Let's begin on the surface of large ribosomal subunit protein bL9, our target. The area the binder covers includes a patch of aromatic side chains and, further along the chain, a lysine-bearing helix followed by a largely nonpolar loop.

Here is the target: MNVILLDKIANLGSLGDQVSVKSGYARNFLFPQGKAVPATKSNVDLFEQRRAEYEAKLADQLAAAQARAEKVNALDAVTIASKAGDEGKLFGSIGTRDIADAVTAAGVEVKKSEVLMPHGTLREVGEFDIELHLHADVFANITLKVVPAE

And here is our starting design, a 68-residue helical minibinder: GFYLDALEIIRRVLEEAKPEDDLTDLISEIGDRVKDAGIMAILSKEDWAELFDLAYYMVGKYLKKRDQ

Every structure and change in binding I describe is computed, not measured. Each trial makes a replacement in the best design so far, which I call the baseline.

## Trial 1: E46P

We start in binder helix 3, where Glu46 rests against the target's Lys112. If you make E46P, predicted binding goes down. No reliable pose emerges, but proline removes a negative charge and may also distort the helix.

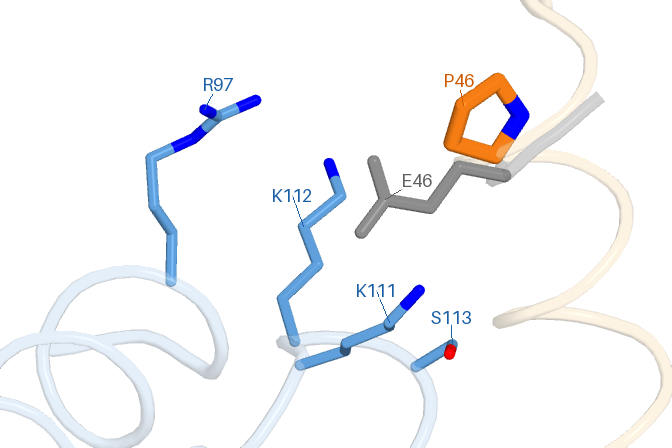
E46P near target Lys112 and Ser113, with the old side chain gray, the new one orange and target residues blue. These views use one predicted model apiece and draw its polar contacts as dashes; the description keeps to bonds found in a majority of the models.

## Trial 2: D25S

In binder helix 2, Asp25 forms a salt bridge with target Lys22. With D25S applied, binding is predicted to be maintained. Serine still touches the lysine, so the charge pair seems dispensable. As with any tie, we keep the baseline.

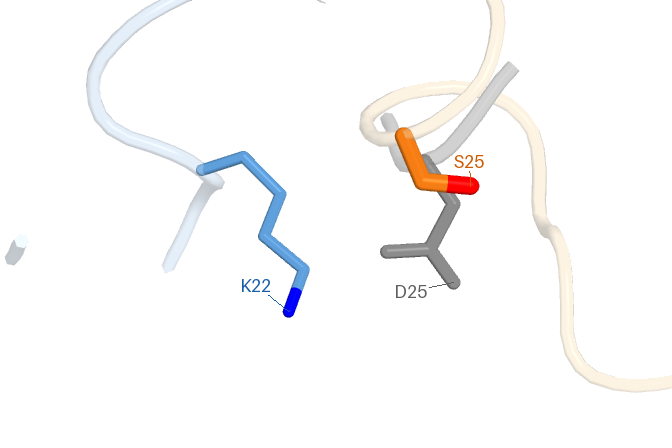
D25S beside target Lys22.

## Trial 3: L7F

Leu7, in binder helix 1, leans on target Pro118. The L7F variant is expected to lose affinity. Its placement is uncertain, so I can only suggest that the rigid ring is too bulky here.

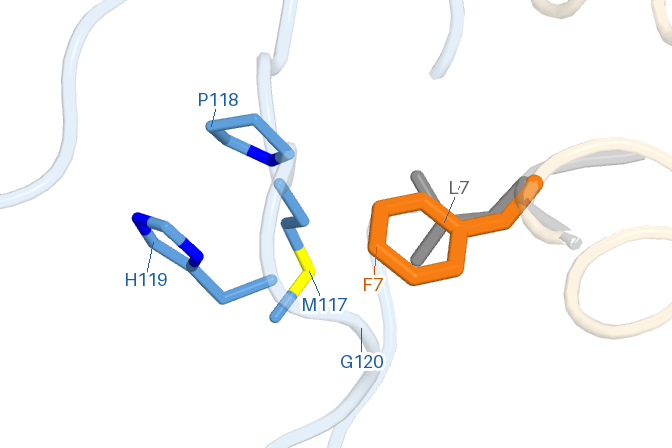
L7F by the target loop from Met117 to Gly120.

## Trial 4: Y56Q

Tyr56, in binder helix 3, lies against target Ile9 and Ala10 and hydrogen-bonds to the Ala10 backbone. For Y56Q, predicted affinity is greatly improved over the baseline. Glutamine touches and hydrogen-bonds to target Tyr25. Meanwhile, binder Leu4 reaches target Gly120, and binder Thr24 bonds to the backbone of target Lys22. The slimmer side chain probably lets the whole binder settle better. We carry Y56Q forward.

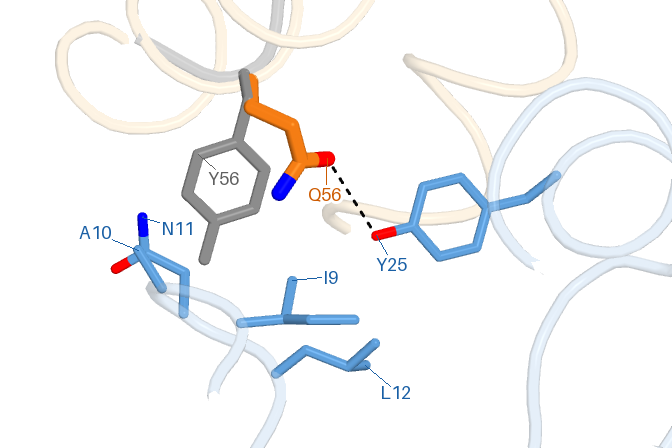
Y56Q among target Ile9, Ala10 and Tyr25.

## Trial 5: E46G

Back to binder Glu46, against target Lys112. With E46G installed, we have a binder predicted to be inferior. Glycine only grazes target Ser113. Losing an acid near the lysine is a likely cost, and glycine may loosen the helix too.

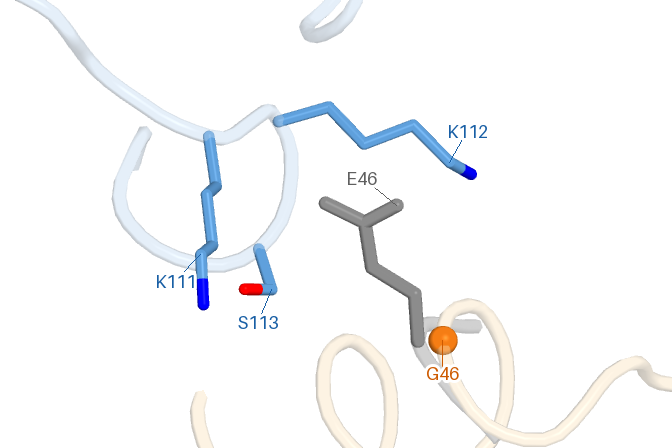
E46G near target Lys111, Lys112 and Ser113.

## Trial 6: T24M

Thr24, in binder helix 2, nestles among target Val21, Lys22 and Tyr25, hydrogen-bonding to the Lys22 backbone. Introduced into the binder, T24M compromises predicted affinity. Methionine keeps Val21 and Tyr25 but loses Lys22, and binder Gln56 no longer rests on Tyr25. It is plausibly too large, and it has no hydroxyl to offer the backbone.

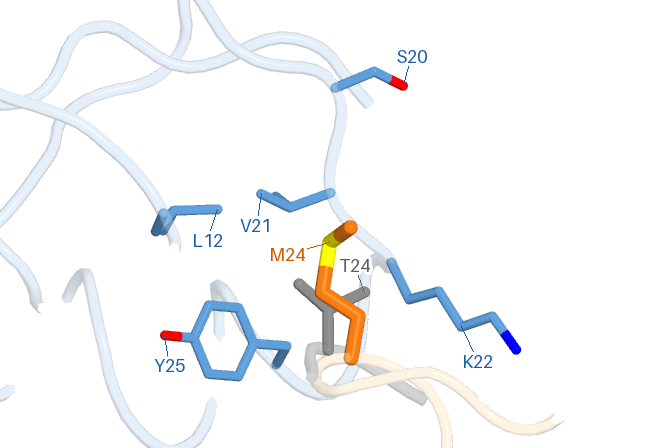
T24M among target Val21, Lys22 and Tyr25.

## Trial 7: S28D

One turn along, binder Ser28 touches target Lys22, Gly24 and Tyr25. If you make S28D, computed binding stays put. Aspartate gives up packing against Tyr25 but hydrogen-bonds to the Gly24 and Tyr25 backbone. Those bonds may only repay the cost of drawing a charge out of water.

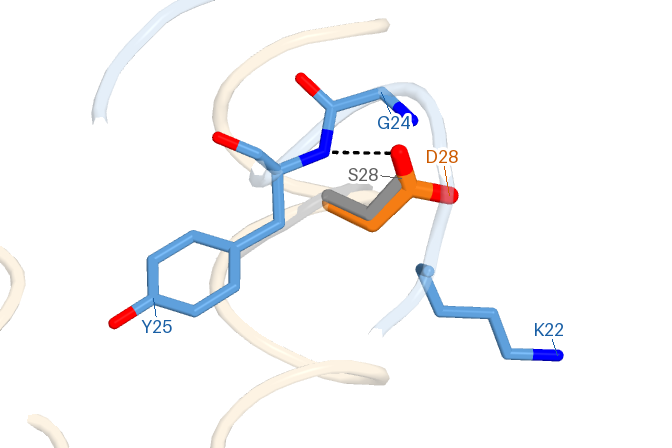
S28D beside target Lys22, Gly24 and Tyr25.

## Trial 8: E50W

Glu50, in binder helix 3, touches target Thr96, Lys112 and Ser113, with a hydrogen bond to the threonine and a salt bridge to the lysine. With E50W applied, modelled binding is reduced. Tryptophan retains only Ser113, and packing elsewhere against target Gly120 and His133 is lost. A large neutral ring seems a poor match for this polar site.

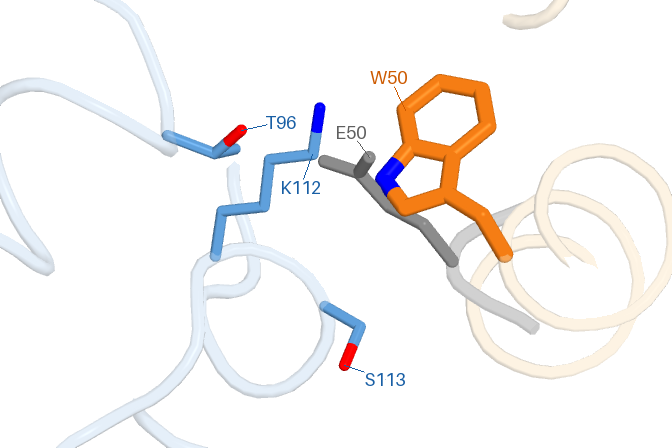
E50W facing target Thr96, Lys112 and Ser113.

## Trial 9: I27Q

Ile27, in binder helix 2, sits on the rings of target Tyr25 and Phe29. The I27Q variant is expected to keep the baseline's affinity. Glutamine holds Tyr25 but loses Phe29, and binder Gln56 stops packing against Tyr25. Perhaps isoleucine gains little from Phe29, though the contacts don't really explain the tie.

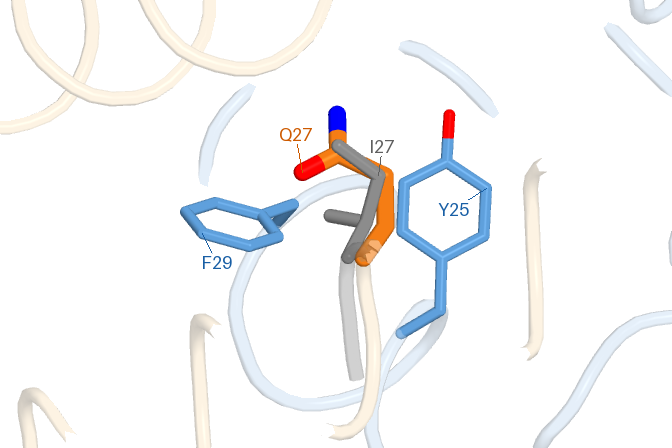
I27Q against target Tyr25 and Phe29.

## Trial 10: W48G

Trp48, in binder helix 3, also lies against target Phe29. For W48G, computed affinity is improved over the baseline. Glycine itself just brushes target Gln33, but other binder residues gain partners: Leu23 meets target Tyr25, Met40 meets Asn28, and Phe52 meets Leu30. My reading is that the bulky tryptophan holds its neighbours off the surface. W48G joins Y56Q in the baseline.

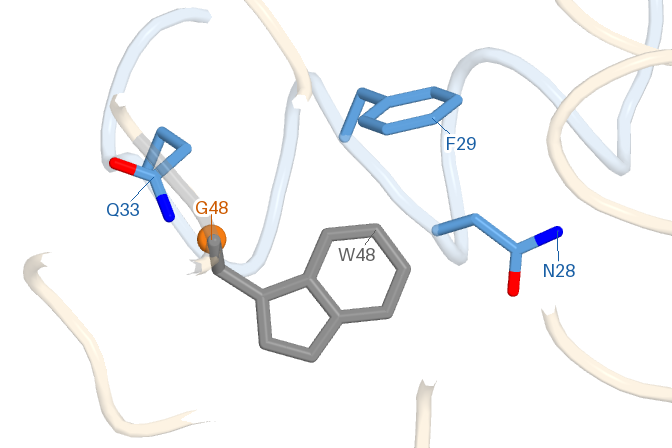
W48G near target Asn28, Phe29 and Gln33.

## Trial 11: T24E

We return to binder Thr24, tucked against target Val21, Lys22 and Tyr25. With T24E installed, the binder is predicted to be far inferior. Glutamate keeps those partners and the backbone hydrogen bond, and some contacts even appear elsewhere. But neighbouring binder Leu23 loses target Asn11, Leu12 and Tyr25, which suggests that the longer, charged side chain pries it away.

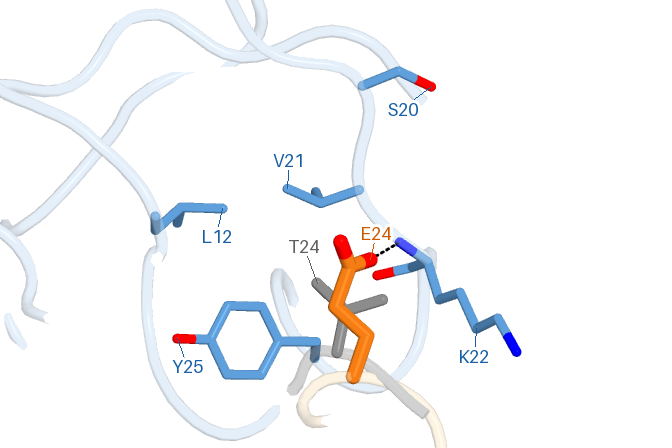
T24E with target Leu12, Val21, Lys22 and Tyr25.

## Trial 12: L4E

Leu4, in binder helix 1, touches target Gly120. Introduced here, L4E conserves predicted affinity. Glutamate shifts to target Thr121, hydrogen-bonding to its side chain and backbone, while binder Gln56 regains its packing against target Tyr25. It looks like an even trade of nonpolar for polar contact.

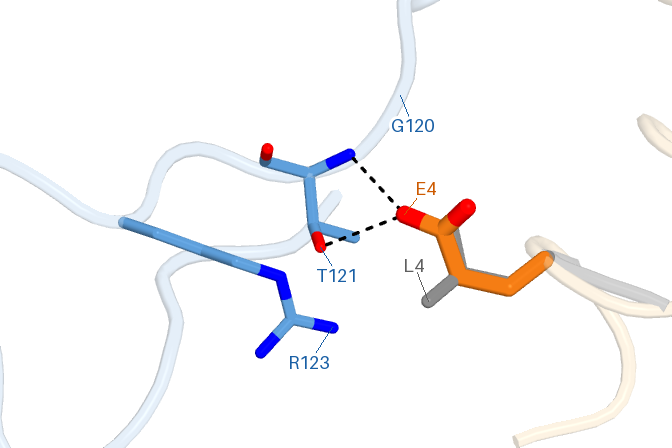
L4E near target Gly120, Thr121 and Arg123.

## Trial 13: E50H

Consider binder Glu50 again, bonded to target Thr96 and paired with Lys112. If you make E50H, predicted binding drops. Histidine touches target Thr96 and Ser113 and bonds to the backbone of Lys112 and Val115. That apparently cannot make up for the lost Thr96 hydrogen bond and salt bridge, along with contacts lost by binder Leu4, Thr24 and Glu46.

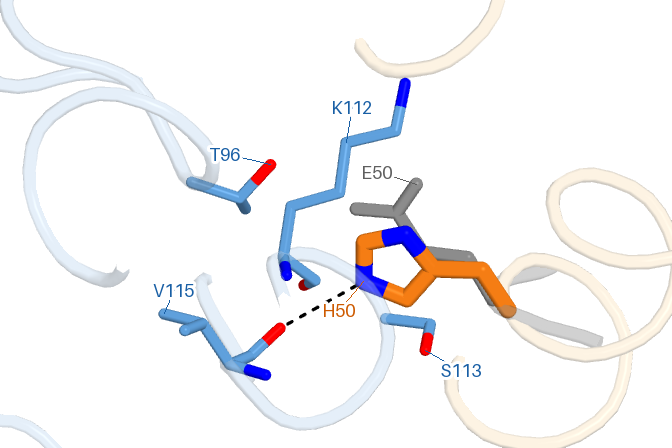
E50H among target Thr96, Lys112, Ser113 and Val115.

## Trial 14: T24S

Binder Thr24 still contacts target Val21, Lys22 and Tyr25. With T24S applied, binding is expected to hold steady. Serine keeps Val21, Tyr25 and the bond to the Lys22 backbone, and binder Leu23 keeps its partners. Set beside methionine and glutamate, this suggests that a small hydroxyl side chain is what fits.

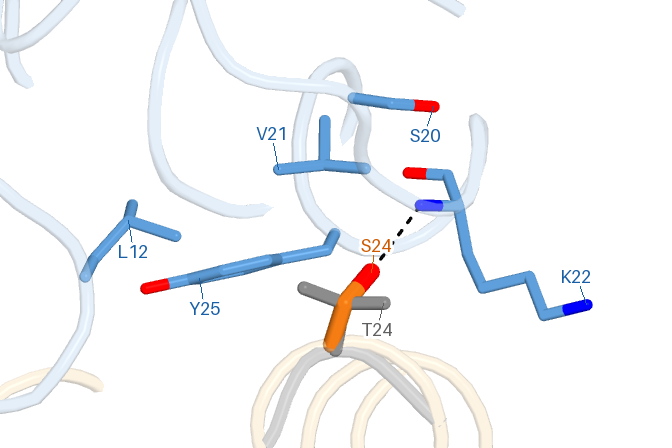
T24S beside target Val21, Lys22 and Tyr25.

## Trial 15: E46R

Now we reverse the charge of binder Glu46, next to target Lys112. The E46R variant is predicted to lose a great deal of affinity. Arginine scarcely reaches target Ser113. Binder Phe52 loses target Tyr25, although binder Arg11 gains a bond to the target's Pro118 backbone. Repulsion from the lysine would explain why this costs more than the neutral replacements.

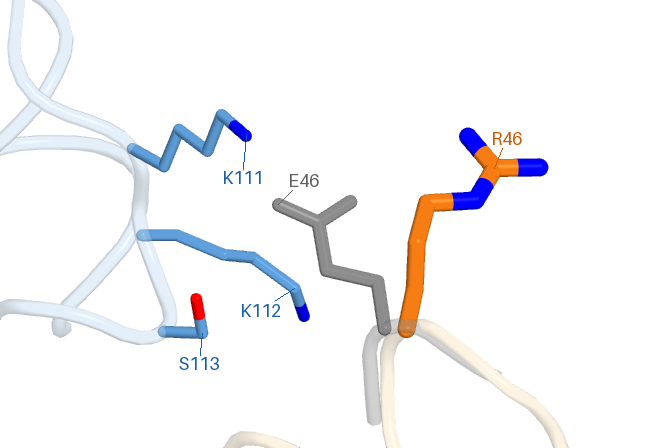
E46R near target Lys111, Lys112 and Ser113.

## Trial 16: L23D

Leu23, in binder helix 2, covers target Asn11, Leu12 and Tyr25. For L23D, predicted affinity is sharply diminished versus the baseline. We have no trustworthy pose to inspect, but a short, charged side chain is probably ill suited to lying against a leucine and an aromatic ring.

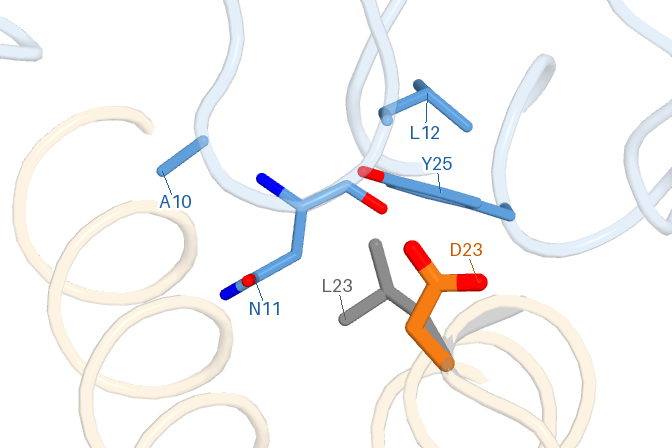
L23D laid onto the baseline's pose, near target Asn11, Leu12 and Tyr25.

## Trial 17: I27M

We revisit binder Ile27, on target Tyr25 and Phe29. With I27M installed, the binder is predicted to be far superior. Methionine touches the same rings, and the gains come further along the helix. Binder Ser28 bonds to the target's Gly24 backbone, binder Ile30 meets Phe29, and binder Asp32 bonds to target Asn28. A flexible, unbranched side chain may let helix 2 seat more closely. I27M enters the baseline.

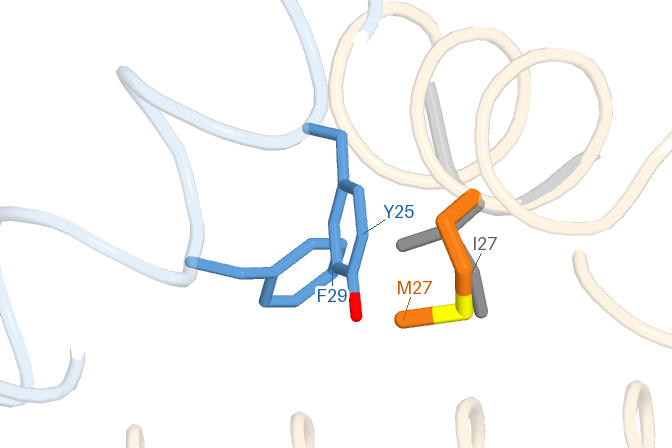
I27M against target Tyr25 and Phe29.

## Trial 18: S28E

Binder Ser28 now touches target Lys22, Gly24 and Tyr25 and bonds to the Gly24 backbone. Introduced into this baseline, S28E leaves computed affinity about the same. Glutamate keeps all but Tyr25. Binder Lys35 takes over from Asp32 in bonding to target Asn28, while binder Leu23 and Ile30 lose their aromatic contacts. An acid near Lys22 may offset those losses.

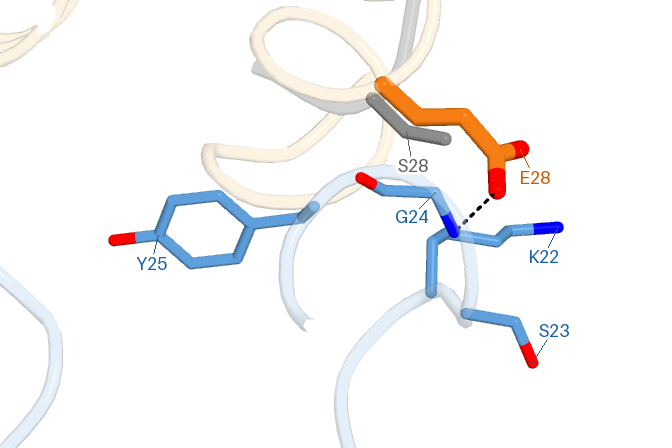
S28E beside target Lys22, Gly24 and Tyr25.

## Trial 19: E50D

Here we shorten binder Glu50, which spans target Thr96, Lys112 and Ser113. If you make E50D, predicted binding falls steeply. Aspartate keeps the Lys112 salt bridge and bonds to the Ser113 backbone, but it loses Thr96. Binder Asp53 also lets go of target His133, and binder Phe52 of target Tyr25. Every replacement here loses the Thr96 hydrogen bond, so reach seems to matter as well as charge.

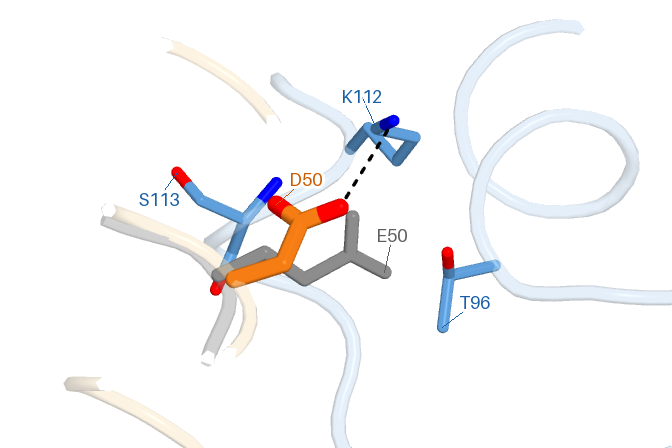
E50D facing target Thr96, Lys112 and Ser113.

## What this target asks of a binder

The best design of the series carries I27M, W48G and Y56Q, and is predicted to bind far better than the start, with a confidently modelled interface.

Here is its sequence: GFYLDALEIIRRVLEEAKPEDDLTDLMSEIGDRVKDAGIMAILSKEDGAELFDLAQYMVGKYLKKRDQ

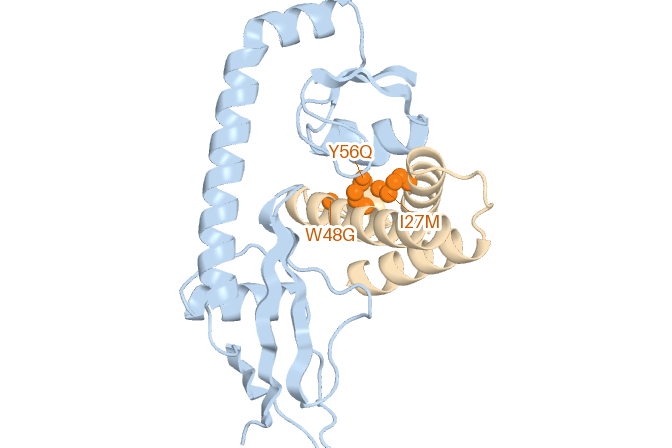
The final complex, with the target pale blue, the binder pale orange and side chains that differ from the start as orange spheres.

So what should you take away? Around the target's Tyr25 and Phe29, the predictions favor nonpolar binder side chains, with leucine at 23 and flexible methionine at 27, alongside a small threonine or serine at 24. They also favor less bulk nearby: glycine over tryptophan at 48, and a hydrogen-bonding glutamine over tyrosine at 56.

Facing target Lys112, they favor glutamate at binder positions 46 and 50, the latter long enough to reach target Thr96. Against target Pro118, they prefer leucine to phenylalanine at binder position 7. Binder Leu54, Tyr57 and Met58 share that proline, though no trial tests them.

Binder positions 4, 25 and 28 tolerate the polar replacements tried. What the predictions advise against in the binder is an acid at 23, a long side chain at 24, proline, glycine or especially a positive charge at 46, and a ring or a shorter acid at 50.